Student: The target is large ribosomal subunit protein uL14c, from the 50 kb inversion clade.

Target sequence: MIQPQTHLNVADNSGARELMCIRILGASNRRYAYIGDIVVAVIKQAVPNTNLERSEVIRAVIVRTCKQLKRSNGIIIQYDDNAAVIIDQEGNPKGTRIFCAIARELRQLNFTKIVSLAPEVL

Starting minibinder: SSEAELARVMREFNYYNRRKGRFVKAVRPEPGIDPKKGLKAIKELFKEVMAREKAREAARKAHQ

Computed backbone of the complex, before any changes:
Amino acid sequence: MIQPQTHLNVADNSGARELMCIRILGASNRRYAYIGDIVVAVIKQAVPNTNLERSEVIRAVIVRTCKQLKRSNGIIIQYDDNAAVIIDQEGNPKGTRIFCAIARELRQLNFTKIVSLAPEVL
Amino acid sequence: SSEAELARVMREFNYYNRRKGRFVKAVRPEPGIDPKKGLKAIKELFKEVMAREKAREAARKAHQ
Repeated sequence: MIQPQTHLNVADNSGARELMCIRILGASNRRYAYIGDIVVAVIKQAVPNTNLERSEVIRAVIVRTCKQLKRSNGIIIQYDDNAAVIIDQEGNPKGTRIFCAIARELRQLNFTKIVSLAPEVL
Repeated sequence: SSEAELARVMREFNYYNRRKGRFVKAVRPEPGIDPKKGLKAIKELFKEVMAREKAREAARKAHQ
């Protein structure tokens, strides 16, 4: 489950490798973030020689979760990790590529820019 | 039986995803699912995944 202090892998080439969730944007008093939620997070690890630095506070979209996802078609999917894609204030991804799979729910939630950068949408 | 076929296709899909390094731990049917419904769902997903992979391969070759 993704909540404040949960560590997230970065699924894009924005320059960060690991984030820690600070808070969940959206409806008040939410305890957990799910696929498609936007979180405020701090960068815990960054790739050298990039524009993003450790301790920088950013916004990110949850694209994978370890929580079991029950879909209406009777299929359950579970990912290997909790992962996010870094976005700017306007909601555009900062990276140009996404690594590995992201959740199909993102398409239905209208994250079309993020989905277009992903190699696989499950 | 349809239950056996569902189990086989699910195992095949999970093996494929693991081999491709897709960060998918598991895909499985809900307990008690109608096997025919489950087969339809997983075959559709598998087909979509394969089609997207094929399209990406074709785009990469077109840039050579």

All structures and binding outcomes here are computed rather than measured.

Binder Ala26 makes a backbone hydrogen bond with target Gln78. Does Ala26Asn hurt or help?

Tutor: It helps predicted binding and is carried forward. Asn26 keeps that bond, while binder Arg28 gains one to target Gln78. Binder Arg56 also bonds to the target's backbone at Ala118, as binder Arg52 releases target Pro119. The benefit may be indirect, since asparagine adds no contact itself.

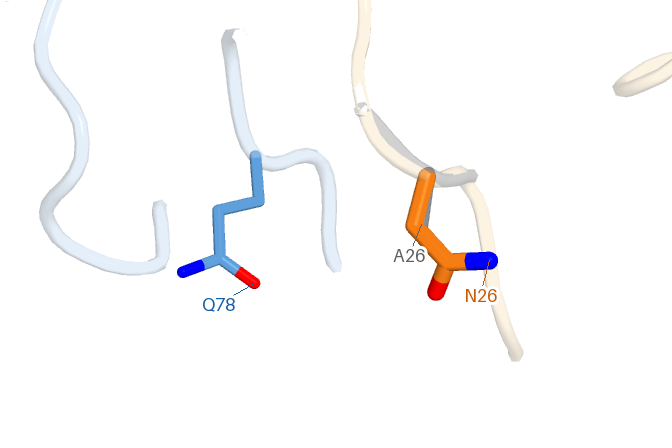
Ala26Asn beside target Gln78, with the old side chain gray, the new one orange and target residues blue. Only one of the repeated predictions is pictured each time, with dashes for its possible hydrogen bonds; the text goes by what most predictions agree on, which may be fewer bonds.

Student: Binder Asn26 has that backbone bond, and Lys37 only grazes target Asn73. Does Asn26Gly+Lys37Leu do anything to binding?

Tutor: Yes, it is predicted to weaken it, so both are dropped. Gly26 keeps the bond, Leu37 finds no lasting contact, and the new bonds from binder Arg28 and Arg56 disappear. Flexible glycine might loosen the strand, but either change could be responsible.

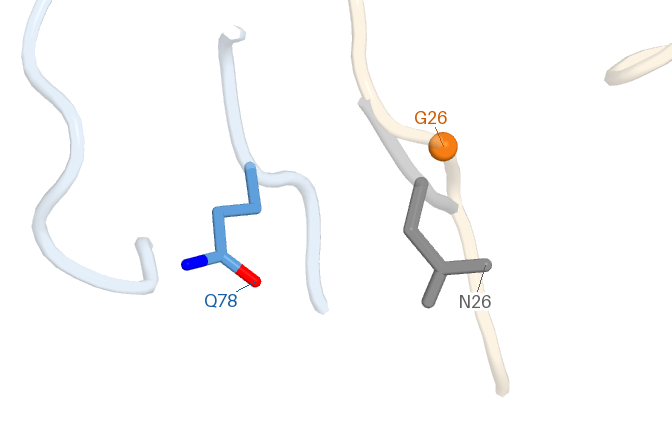
Asn26Gly beside target Gln78.

Student: Gly38, in the binder's second helix, brushes target Ile75. Does Gly38Ala outperform the best design so far?

Tutor: No, they are predicted to perform alike, and glycine stays. Alanine also just brushes Ile75, so one methyl group probably reaches too little surface to matter.

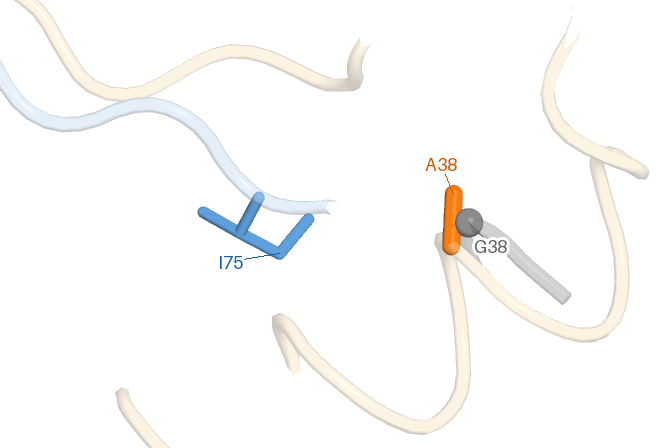
Gly38Ala beside target Ile75.

Student: Binder Val27, in the strand, rests against target Ile77, while the binder's loop residue Pro31 grazes target Ile76. Does Val27Phe+Pro31Ser hurt or help?

Tutor: It helps in the predictions, and both are kept. Phe27 contacts target Ile75 as well as Ile77, and binder Ile42 replaces Ala41 against that same Ile75. Ser31 has no stable contact. The larger ring plausibly covers more hydrophobic surface, though this variant cannot separate the two changes.

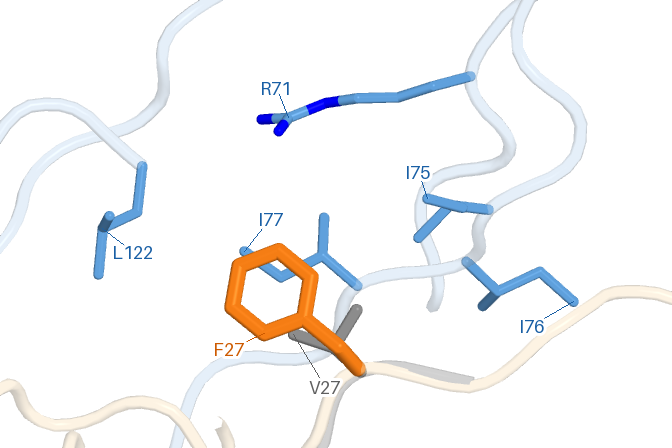
Val27Phe among target Arg71, Ile75, Ile76, Ile77 and Leu122.

Student: Binder Arg22 forms a salt bridge with target Glu120, lies against Leu122 and bonds to Ala101 through the backbone. Binder Glu30 touches target Gly74 and Ile76, with a backbone bond to Gly74. Does Arg22Lys+Glu30Lys affect binding?

Tutor: Yes, it greatly weakens predicted binding and is discarded. Lys22 retains arginine's contacts. Lys30 retains glutamate's, also touching target Lys70 and bonding to the backbone of Arg71. Reversing the charge beside those two positive residues may cost more than the added contacts provide, although that change is not isolated.

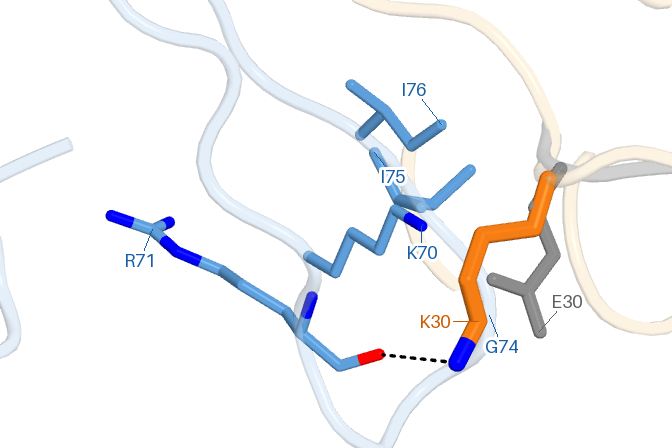
Glu30Lys among target Lys70, Arg71, Gly74, Ile75 and Ile76.

Student: Binder Phe27 spans target Ile75 and Ile77. Does Phe27Ile outperform the best design so far?

Tutor: No, it is predicted to underperform by a wide margin, so phenylalanine stays. Ile27 reaches only Ile77. Binder Met10 also loses target Ile75, and binder Arg22 loses target Leu122. Being hydrophobic seems insufficient here: the shorter, branched side chain lacks the ring's reach.

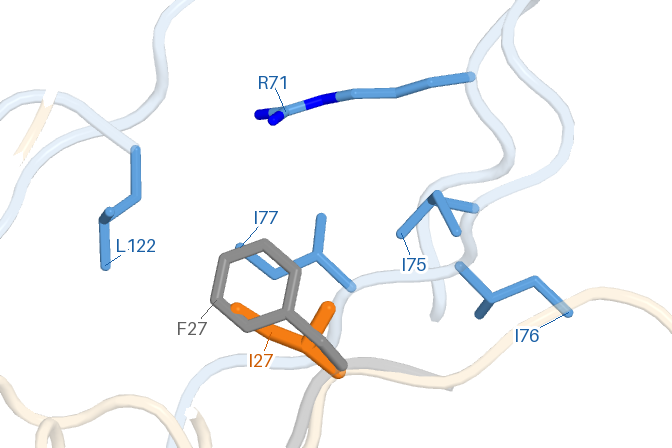
Phe27Ile with target Ile75, Ile77 and nearby residues.

Student: Does Arg22Leu hurt or help, given that arginine's contacts with target Ala101, Glu120 and Leu122?

Tutor: It hurts predicted binding badly, and arginine remains. Leu22 keeps the backbone bond and still touches Glu120, but loses the salt bridge and Leu122. A new hydrogen bond from binder Tyr16 to target Glu120 apparently cannot compensate, suggesting that this position needs a positive charge.

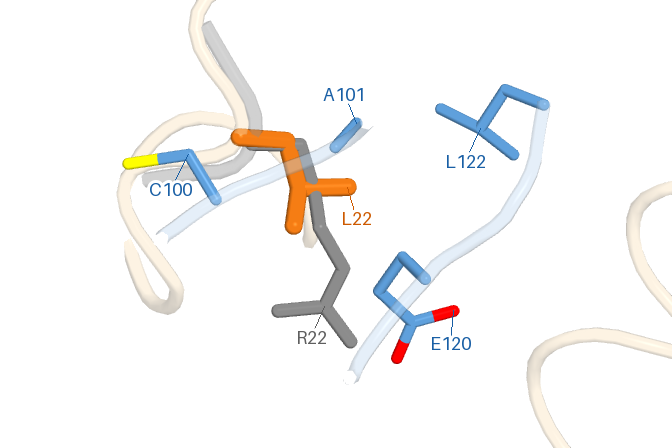
Arg22Leu among target Cys100, Ala101, Glu120 and Leu122.

Student: Binder Asn26 pairs with the backbone of target Gln78, and binder Leu45 skims target Arg104 and Leu122. Does Asn26Gly+Leu45Met do anything at all?

Tutor: Not really, it is computed to be neutral and is not kept. Gly26 preserves the bond, and Met45 only skims target Arg71 and Arg104. Glycine is tolerated in this setting, which cautions against blaming it alone for the earlier loss.

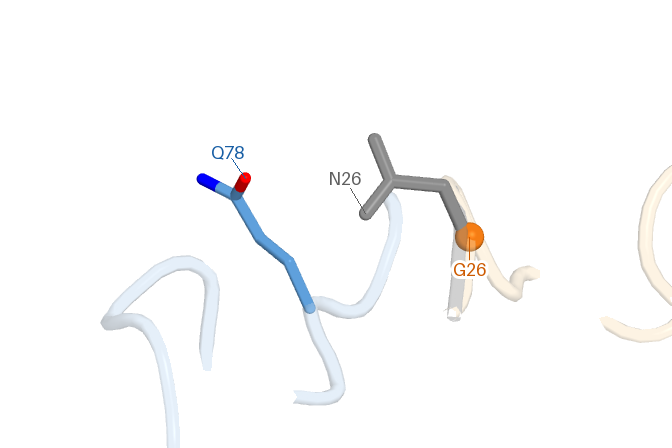
Asn26Gly next to target Gln78.

Student: Binder Gly38 scarcely meets target Ile75, while binder Glu48 forms a salt bridge with target Arg104. Does Gly38Ile+Glu48Gln outperform the best design so far?

Tutor: Yes, it outperforms in the predictions, and both carry forward. Ile38 settles against target Gly74, while Gln48 gives up the salt bridge and only grazes Arg104. Glycine leaves the target's backbone exposed, so a bulky side chain may fit well over it. Still, neither change is assessed alone here.

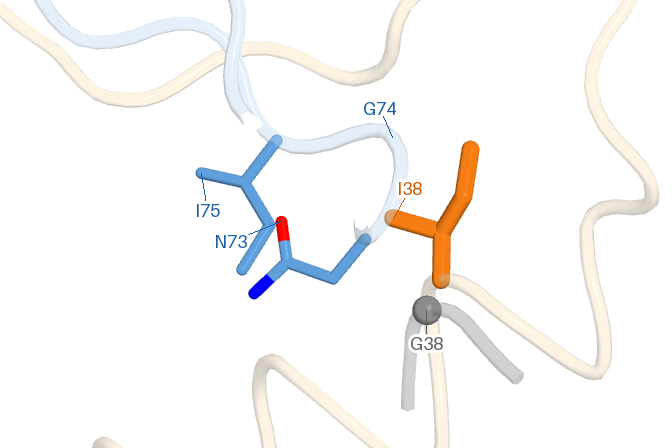
Gly38Ile beside target Asn73, Gly74 and Ile75.

Student: Binder Phe27 covers target Ile75 and Ile77, and binder Ile38 covers target Gly74. Does Phe27Val+Ile38Gly hurt or help?

Tutor: It hurts modelled binding severely and is dropped. Val27 contacts only Ile77, Gly38 merely brushes Ile75, and binder Ile42 loses target Ile75 too. Shrinking both side chains probably leaves this patch poorly covered.

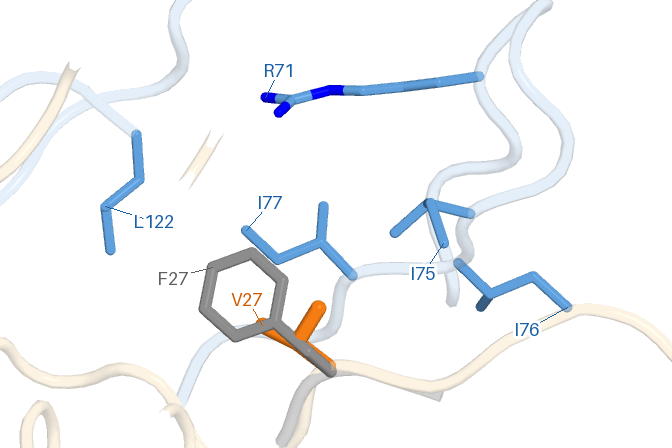
Phe27Val with target Ile75, Ile77 and their neighbours.

Student: Binder Arg22 now touches target Leu122 and pairs with Glu120. Binder Lys37 now lies against target Asn73 and bonds to the backbone of Ser72. Does Arg22Lys+Lys37Leu make any difference?

Tutor: Not really, predicted binding is about the same, so neither is adopted. Lys22 keeps the salt bridge, loses Leu122 and gains a backbone bond to target Ala101. Leu37 makes no persistent contact, so the old ones there look dispensable. Lysine seems adequate at 22, which points toward Glu30Lys as the earlier problem.

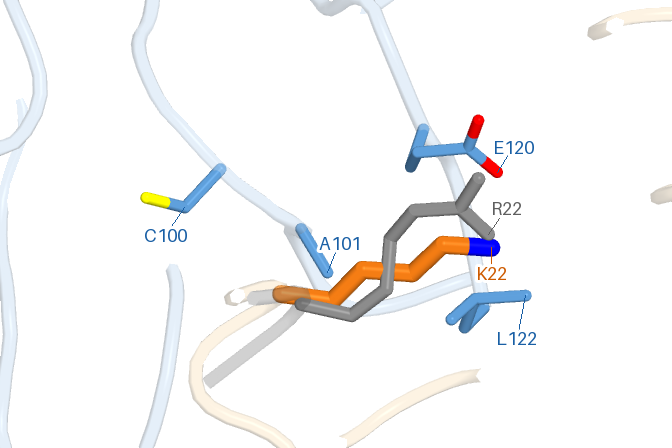
Arg22Lys among target Cys100, Ala101, Glu120 and Leu122.

Student: Binder Ala41 sits against target Asn73. Does Ala41Leu outperform the best design so far?

Tutor: No, it is predicted to underperform greatly, and alanine stays. Leu41 still touches Asn73, and binder Ile38 gains target Ile75, but binder Ile33 and Lys37 lose their packing against target Gly74 and Asn73, respectively. The extra bulk may disturb how the helix seats against this target loop.

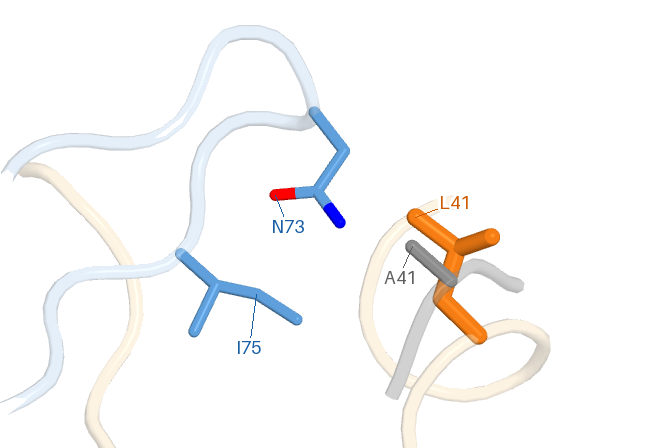
Ala41Leu beside target Asn73 and Ile75.

Student: Binder Phe27 lies across target Ile75 and Ile77, and binder Arg52 bonds to the backbone of target Ala118. Does Phe27Ala+Arg52Val hurt or help?

Tutor: It hurts heavily in the predictions and is discarded. The binder cannot be placed reliably, so there are no new contacts to interpret. Losing the ring is a plausible cause, given Phe27Ile, but losing the arginine may contribute.

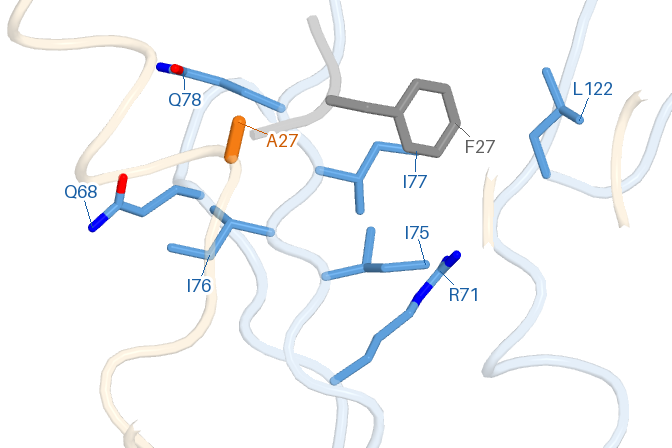
Phe27Ala, with the variant laid onto the earlier design's pose, near target Ile75, Ile77 and Leu122.

Student: Binder Arg22 engages target Glu120 and Leu122, and binder Glu30 meets target Gly74 and Ile76. Does Arg22Met+Glu30Lys do anything to binding?

Tutor: Yes, it is expected to weaken it sharply, so neither stays. Met22 touches target Cys100, Ala101 and Glu120 but cannot form a salt bridge. Lys30 keeps glutamate's contacts, while binder Lys37 and Ala41 come away from target Asn73. Both the missing charge at 22 and the reversed charge at 30 could be costly.

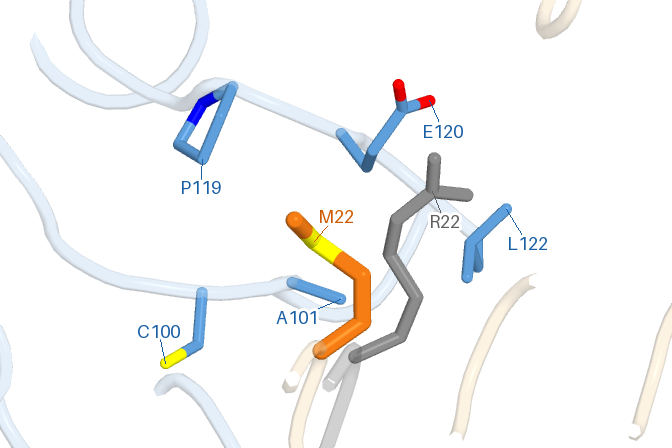
Arg22Met among target Cys100, Ala101, Pro119, Glu120 and Leu122.

Student: Binder Ile38 rests on target Gly74. Does Ile38Asn outperform the best design so far?

Tutor: No, it falls far behind in predicted binding, and isoleucine remains. No dependable bound arrangement emerges, so contacts cannot explain the loss. Asparagine is roughly similar in size but polar, suggesting that hydrophobic character matters here.

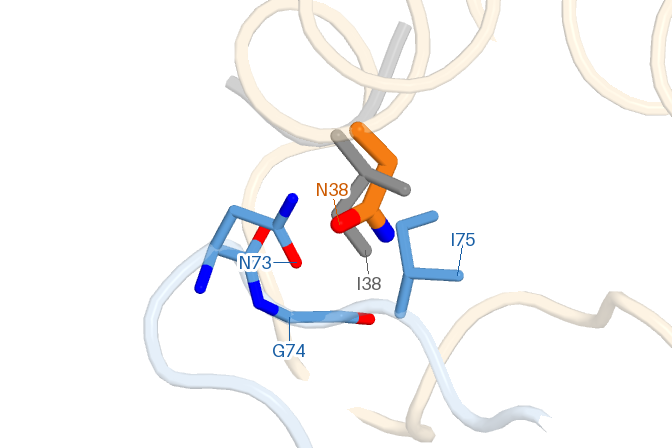
Ile38Asn beside target Asn73, Gly74 and Ile75.

Student: With binder Phe27 on target Ile75 and Ile77, and binder Ile38 on target Gly74, does Phe27Val+Ile38Ala hurt or help?

Tutor: It hurts predicted binding greatly and is dropped. Val27 reaches only Ile77, and Ala38 hardly meets Ile75. Binder Val24 also loses target Ile77, and binder Arg56 loses its salt bridge to target Glu120. Alongside valine, alanine seems too small to preserve the packing, much like glycine.

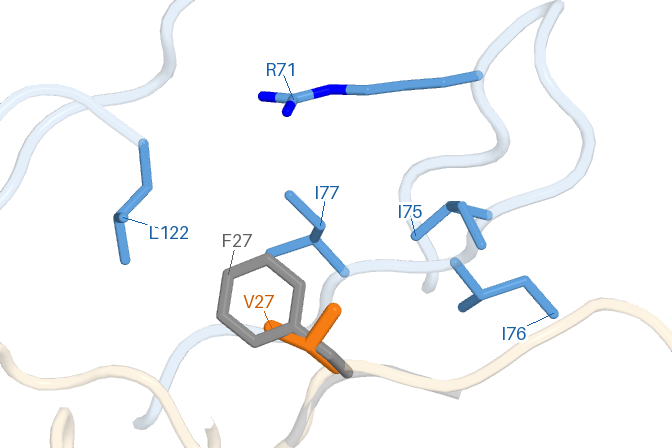
Phe27Val near target Ile75, Ile76 and Ile77.

Student: Which design is best overall?

Tutor: The one carrying Ala26Asn+Val27Phe+Pro31Ser+Gly38Ile+Glu48Gln. It is predicted to bind far better than the start, with a confidently modelled interface.

Final sequence: SSEAELARVMREFNYYNRRKGRFVKNFRPESGIDPKKILKAIKELFKQVMAREKAREAARKAHQ

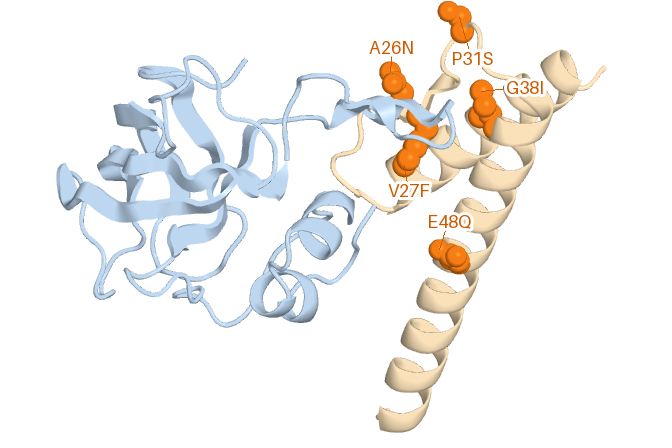
The final complex, with the target pale blue, the binder pale orange and side chains that differ from the start as orange spheres.

Student: What does this target want from a binder?

Tutor: The predictions favor an extended segment whose backbone pairs with the target's: binder Phe23 with Asp80, Lys25 and Asn26 with Gln78, Arg28 with Ile76, and Glu30 with Gly74.

On that framework, they favor an aromatic ring at binder position 27 spanning target Ile75 and Ile77, a bulky hydrophobic side chain at 38 over target Gly74, and a small one at 41 against target Asn73. Position 22 does best with arginine or lysine facing target Glu120. The binder's contacts at 37 and its salt bridge at 48 appear dispensable.

They argue against shrinking 27, making 38 polar, putting leucine at 41 or removing the charge at 22. Lysine at 30, near target Lys70 and Arg71, also looks unfavorable, though that inference rests on paired changes.